# A nanobody against a haloarchaeal helix-turn-helix protein

The starting design is a 121-residue nanobody that sits with CDR1 and CDR3 against an acidic stretch of its target, a sigma factor-like helix-turn-helix DNA-binding protein from Haloarculaceae.

Target: MSDIDIDAVLDRAGFDPEESVLTRRQAAVLALRERDLTQSTIADRFGTSRANVASIEASARENVRKARETVAVADAL

Starting nanobody: EVQLVESGGGLVQAGGFLRLSCELRGSTYGYYRLAWFRQAPGKEREFVAGMAREIKYAEFVKGRFTISRDNAKSTVYLQMSSLKPEDTAIYFCARLRGNRNVTLEENYRYWGRGTQVTVSS

The predicted pose of the binder on its target:
Amino acid sequence: MSDIDIDAVLDRAGFDPEESVLTRRQAAVLALRERDLTQSTIADRFGTSRANVASIEASARENVRKARETVAVADAL
Amino acid sequence: EVQLVESGGGLVQAGGFLRLSCELRGSTYGYYRLAWFRQAPGKEREFVAGMAREIKYAEFVKGRFTISRDNAKSTVYLQMSSLKPEDTAIYFCARLRGNRNVTLEENYRYWGRGTQVTVSS
């Protein structure tokens, strides 16, 4: 298990909750999943349930999907 | 709420050195998205140096100033050397919106109150 500094990760990516459709928690879950942490491990870090992390991840991925679709549409106009 | 607190300004003779500090306060993250601007009396505020995904310096700085950070202290520094009377200004720290162009003043949402730098001949 690696010690990931999620604040530094989000900062380096340029994450800004006022400029993004992702909440900070959503962005953090995606970042940790990209680094191969399980939902259970993430839940332990956040002090919550695996089911809650699964819900956050699903919402985050849907937001990313919609954002990609929006850009594709805008680019085709 | 993001708060930016500048310090380290003062009066120095030409050729001198100063180190400005910009502390990021509040429940945030964003050490990589801070920049320094300056405003001399009667002039428009201008970009000096920025630390985002890349470090960038205004052309007039070339080699005299260095931007750096200390993540443990949530602080970005501007190390100023070979100071000239023309460097006299109020220096402001600012936080970049997302991944926007670091040199454009309109891309910054949060600003500190500034710290005065005065360089005498």

Numbering runs sequentially along each chain; residues named here up to 24 are the target's, and those from 28 upward are the nanobody's. CDR1 lies against helical D7, D11 and R24 and reaches loop residues G14 and P17. CDR3 follows the target from A13 to E19, offering arginines to its carboxylates. All structures and changes in binding are computed, not measured. Each mutant is compared with the template, the best design so far.

1. R53Y, R100K and R109K replace arginines that graze R12 and A13, pair with E19, and bridge D16, E18 and E19, respectively. With these substitutions, affinity will probably decrease. No reliable pose emerges. Lysine keeps the charge but may not span several carboxylates as a guanidinium can.

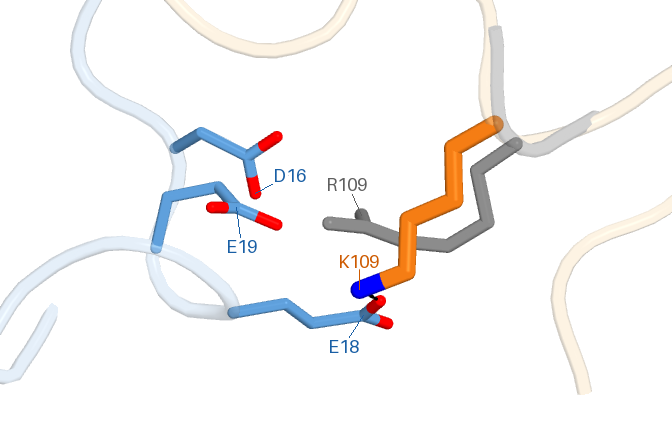
R109K beside target D16, E18 and E19, with the old side chain gray, the new one orange and target residues blue. Only one of the repeated predictions is pictured each time, with dashes for its possible hydrogen bonds; the discussion ignores those that don't recur across predictions.

2. Y29G, R33H and G98K alter a ring lying against D7, P17 and R24, an arginine against G14, and a glycine whose backbone hydrogen-bonds to D16. For this mutant, predicted binding weakens. Its placement is uncertain; losing the ring or crowding position 98 could each be responsible.

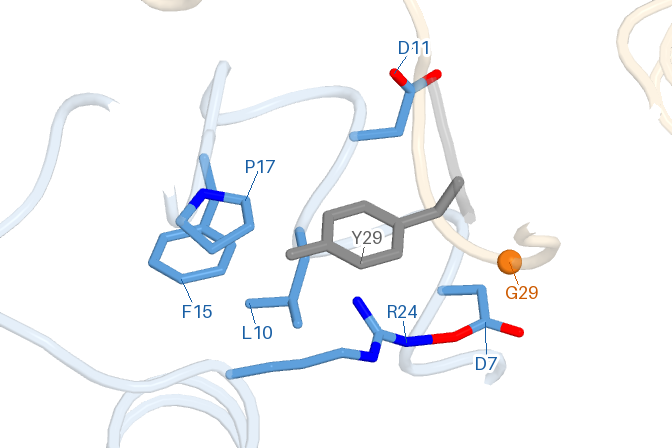
Y29G laid onto the template's pose, near target D7, P17 and R24.

3. G30S, Y32P and G98Y change a glycine that brushes D11, a tyrosine that rests on D11 and bonds to it through the backbone, and the glycine bonded to D16. The modelled result is a loss in affinity, without a dependable pose. Proline lacks an amide hydrogen, and position 98 may again lack room.

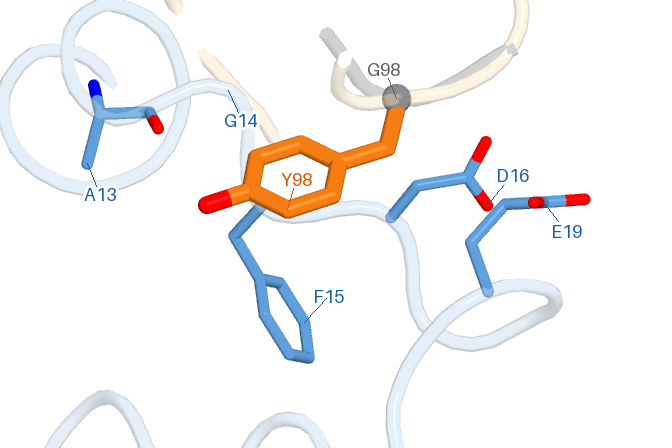
G98Y laid onto the template's pose, near target G14, F15 and D16.

4. G30P and Y32R change the same two neighbours of D11, while K56Y alters a CDR2 residue with no lasting contact. In this mutant, predicted recognition is better, and it becomes the template. The pose shifts: P30 meets D7, R32 lies against A8 and D11, and Y56 stays clear. R33 gains a salt bridge to D11 and Y31 reaches D16, though R109 loses its bridge to D16 and R53 approaches the like-charged R12. A stiffer, more positive CDR1 plausibly suits this acidic helix, but no substitution is tested alone.

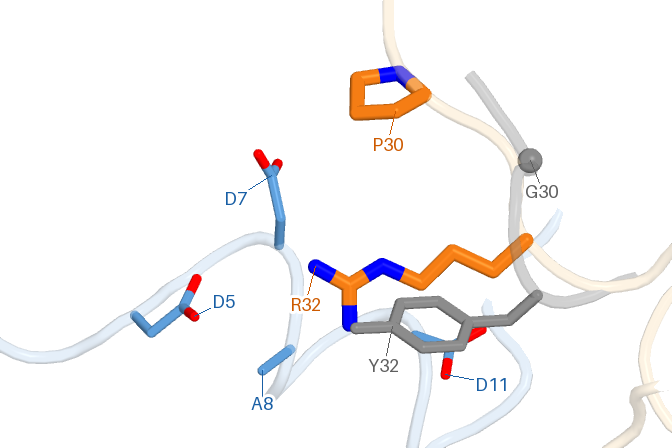
Y32R and G30P near target D7, A8 and D11, with the old binder laid onto the new pose.

5. Y29L, R33H and L96F replace the ring against P17 and R24, the arginine holding D11, and a leucine skimming D16. What they do, in the prediction, is sharply reduce binding. No pose is convincing. Histidine, short and mostly neutral, is probably a poor partner for D11.

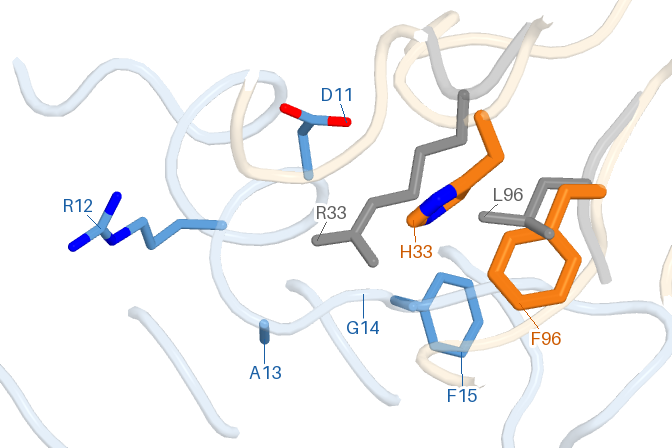
R33H and L96F laid onto the template's pose, near target D11, R12 and G14.

6. T28N, N101D and T103L all change residues without a steady hold on the target. With this trio, affinity is expected to fall steeply. The mutant cannot be placed reliably, and the contacts offer no explanation.

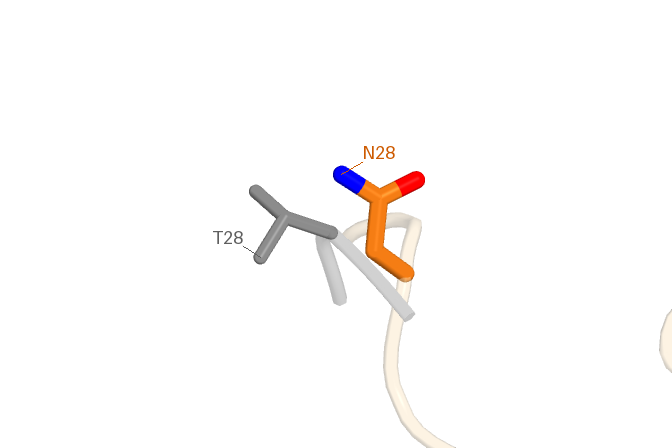
T28N laid onto the template's pose, with no target residue close enough to draw.

7. R95K, R97K and Y110F alter salt bridges to D16 and E19, and a tyrosine that touches and hydrogen-bonds to E18. The computed strength of binding shrinks, and the pose is unresolved. Though conservative, all three substitutions remove hydrogen-bond donors facing the acidic loop, which may be the cost.

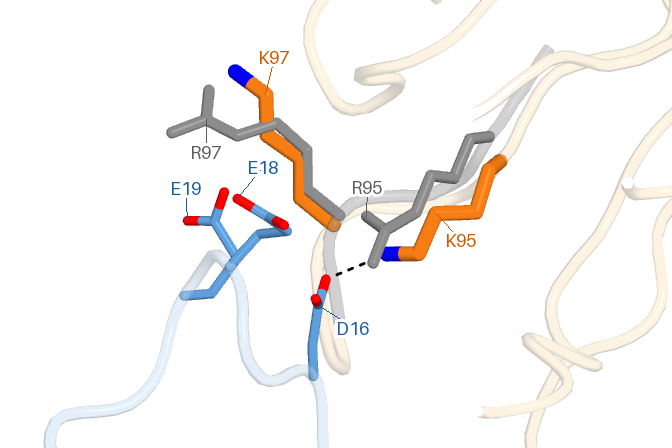
R97K and R95K beside target D16, E18 and E19.

8. T28N and N101D return at their non-contacting positions, now with Y110N replacing the tyrosine on E18. The prediction is a large gain in affinity, and this becomes the template. N28 makes a backbone hydrogen bond to R24, while D101 and N110 have no steady contact. Y29 now lies against F15 and bonds to its backbone, and Y31 rests on P17. CDR1 seems better seated. Since mutant 6 shares two of these substitutions, adding Y110N or keeping T103 apparently matters, but the two cannot be separated.

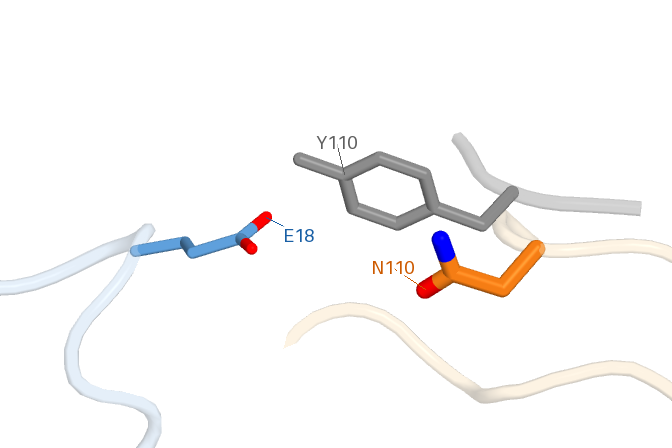
Y110N beside target E18.

9. Y29S, P30G and A52G replace the ring spanning F15, P17 and R24, the proline against D7, and an alanine away from the target. Modelled recognition is much poorer. S29 touches P17 and makes a backbone bond to R24 but loses F15; G30 only grazes D11 and R24. N28 and Y31 lose their hydrogen bonds, suggesting that a smaller, floppier CDR1 slips.

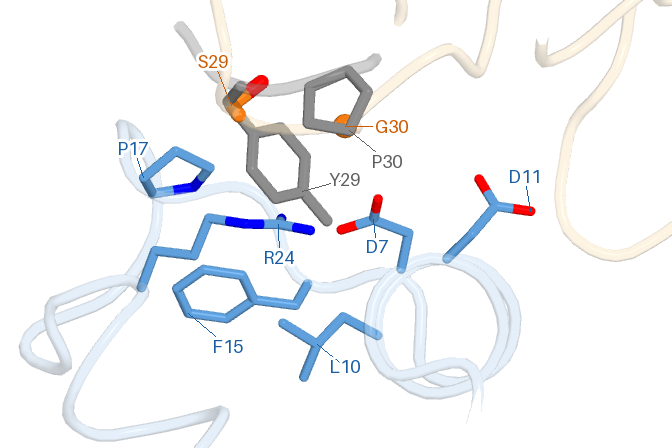
Y29S and P30G near target D7, F15, P17 and R24.

10. Y31L, R33I and L96I change the tyrosine bonded to D16, the arginine gripping D11 and the R12 backbone, and the leucine near D16. Their predicted effect is to cut binding severely, with no trustworthy pose. Aliphatic side chains cannot supply those polar bonds, which is the likely reason.

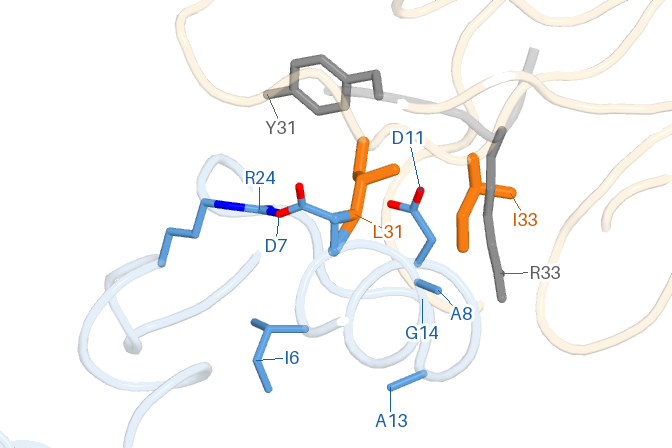
R33I and Y31L near target D7, D11 and G14.

11. Y29N, R32K and R97K alter the ring on F15, the arginine across D7 and D11, and a salt bridge to E19. Affinity will probably decrease greatly. The pose shifts, with N29 turning to D7 and D11 and Y31 moving to D5, A8 and D11. K32 scarcely reaches D11, and K97 touches E19 without a salt bridge. Charge alone appears insufficient.

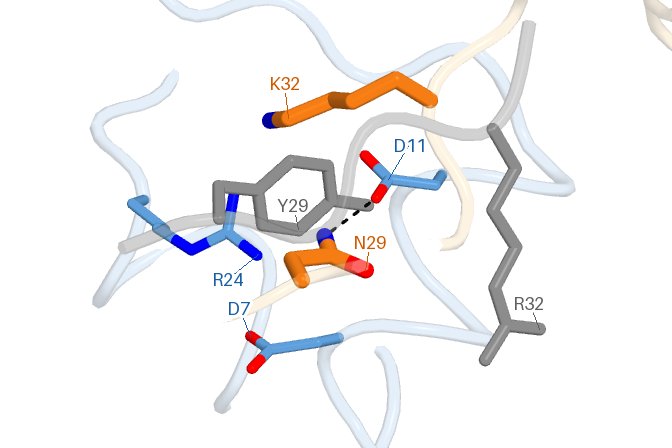
Y29N and R32K near target D7, D11 and R24, with the old binder laid onto the new pose.

12. P30A, L96Y and N99R replace the proline on D7, the leucine near D16, and an asparagine that touches G14 and bonds to the A13 backbone. Predicted binding weakens markedly, and no placement is reliable. Larger CDR3 side chains may not fit so close to the target's main chain.

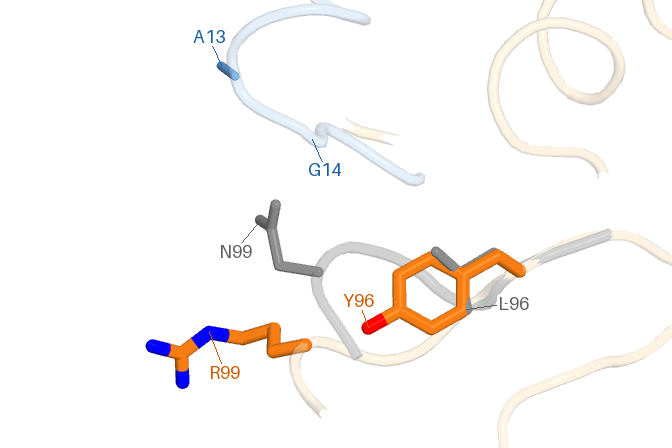
N99R and L96Y laid onto the template's pose, near target A13 and G14.

13. P30D, R95D and N99P change that proline, an arginine bridging D16 and E18, and the asparagine at A13. The computed outcome is a heavy loss in affinity, with the pose undetermined. Both aspartates would face acidic residues, so repulsion is likely, and proline cannot donate asparagine's hydrogen bond.

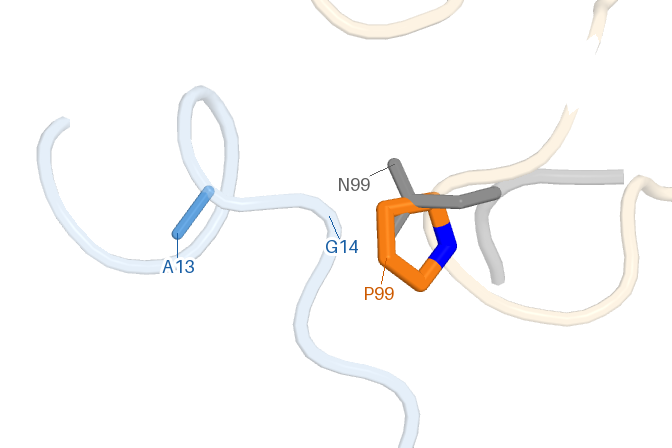
N99P beside target A13 and G14.

14. P30G and R32Y restore the starting residues opposite D7 and D11, and T103L changes a non-contacting threonine. Recognition is predicted to be far poorer. G30 and L103 make no steady contact, Y32 only skims D11, and N28 and Y31 lose their hydrogen bonds. This fits a role for P30 and R32 in seating CDR1, though T103L may contribute.

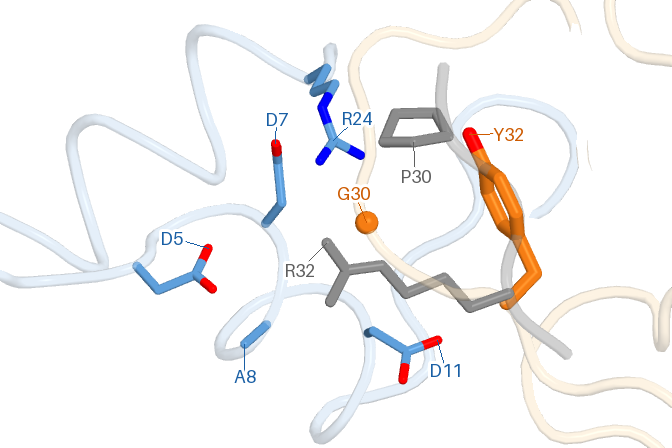
R32Y and P30G near target D7, A8 and D11.

15. N28T, Y29F and R32Y alter the residues bonded to R24, bonded to F15, and lying across D7 and D11. Together they greatly reduce modelled binding. T28 loses contact, F29 rests on D7 and R24 instead of reaching F15, and Y32 just brushes D11. R33's salt bridge and Y31's bond to D16 also go. The hydroxyl of Y29 may help orient the loop.

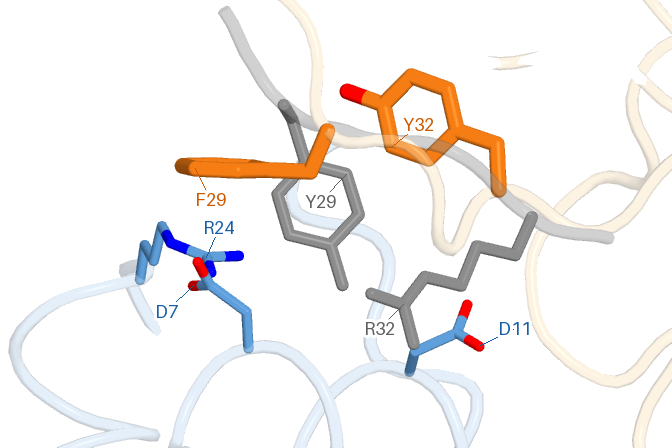
Y29F and R32Y near target D7, D11 and R24, with the old binder laid onto the new pose.

16. Y29E, R32A and R53Y replace the ring on F15, the arginine on D7 and D11, and the arginine against like-charged R12. Affinity is expected to drop steeply. E29 forms a salt bridge with R24 and Y53 lies against D11 and R12, but A32 loses contact and Y31 leaves D16 and P17. The better charge matching apparently cannot offset a displaced CDR1.

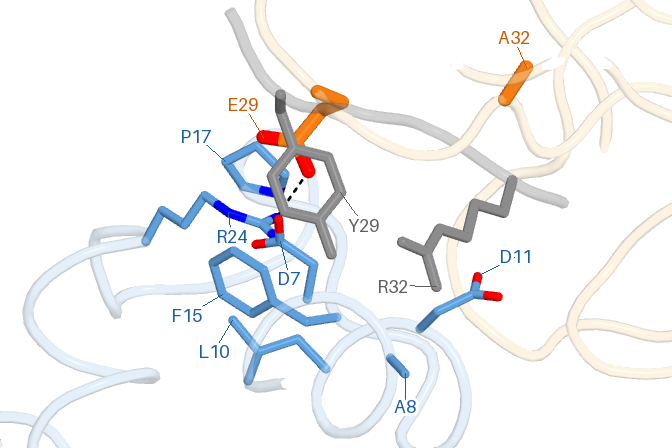
Y29E and R32A near target D7, D11, F15, P17 and R24.

17. Y31L, R32Y and R53V change the contacts with D16 and P17, with D7 and D11, and with R12. The predicted strength of binding shrinks drastically, and no credible pose appears. Any relief of repulsion from R12 is presumably outweighed by losing two polar CDR1 side chains.

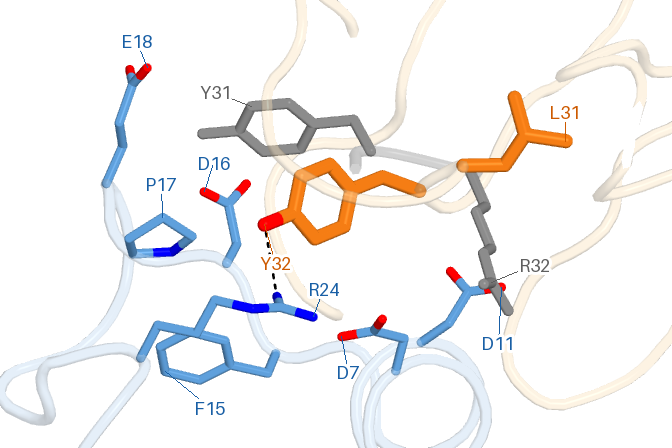
R32Y and Y31L near target D7, D11, D16 and P17.

18. Y29K, R32K and E54Y alter the ring between F15 and R24, the arginine on D7 and D11, and a glutamate without steady contact. The model gives a large loss in affinity and an uncertain placement. Although the target is acidic overall, K29 would sit near R24, probably a poor place for positive charge.

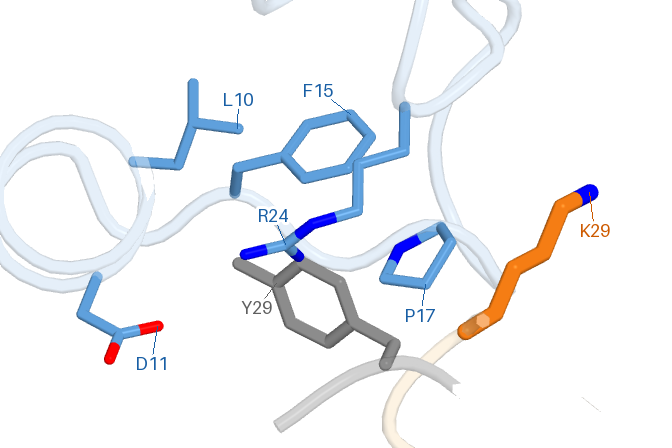
Y29K near target F15, P17 and R24.

19. Y29L, L96F and R100H replace the same ring, the leucine near D16, and an arginine paired with E19. Computed recognition is much poorer, again without a settled pose. Leucine cannot make the side-chain bond to F15 and histidine would pair weakly with E19; either could explain it.

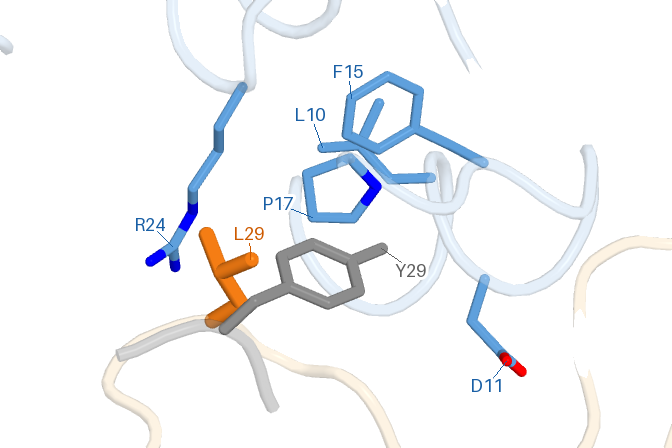
Y29L laid onto the template's pose, near target F15, P17 and R24.

The best design is mutant 8, carrying T28N, G30P, Y32R, K56Y, N101D and Y110N. It is predicted to bind far better than the start, with moderate confidence in the modelled interface.

Final nanobody: EVQLVESGGGLVQAGGFLRLSCELRGSNYPYRRLAWFRQAPGKEREFVAGMAREIYYAEFVKGRFTISRDNAKSTVYLQMSSLKPEDTAIYFCARLRGNRDVTLEENYRNWGRGTQVTVSS

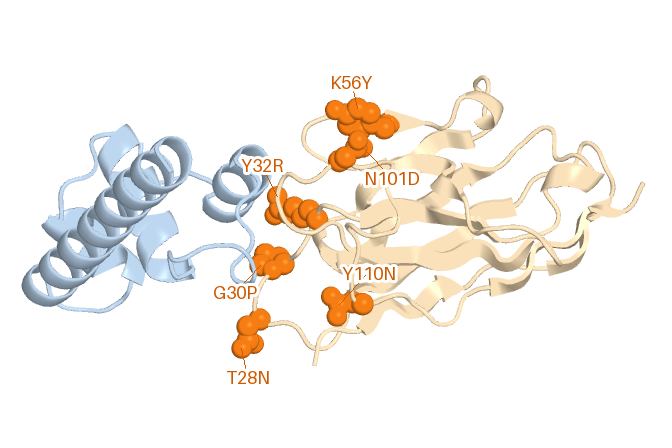
The final complex, with the target pale blue, the nanobody pale orange and side chains that differ from the start as orange spheres.

Because substitutions always come in threes, preferences at single positions remain inferences. In CDR1, the predictions favor N28 beside R24, a tyrosine at 29 spanning F15, P17 and R24, and a rigid proline at 30 against D7. They favor Y31 bonding to D16, and arginines at 32 and 33 around D11. In CDR3, they favor arginines at 95, 97 and 100 facing D16, E18 and E19, with a small G98 and a hydrogen-bonding N99 close to the target's loop. Position 110 need not touch the target.

They disfavor mutants that trade interface arginines for lysine or histidine, put acids opposite the target's carboxylates, add bulk at 96, 98 or 99, or give up Y29 or P30. A new salt bridge is unlikely to help if CDR1 loses its seat in the process.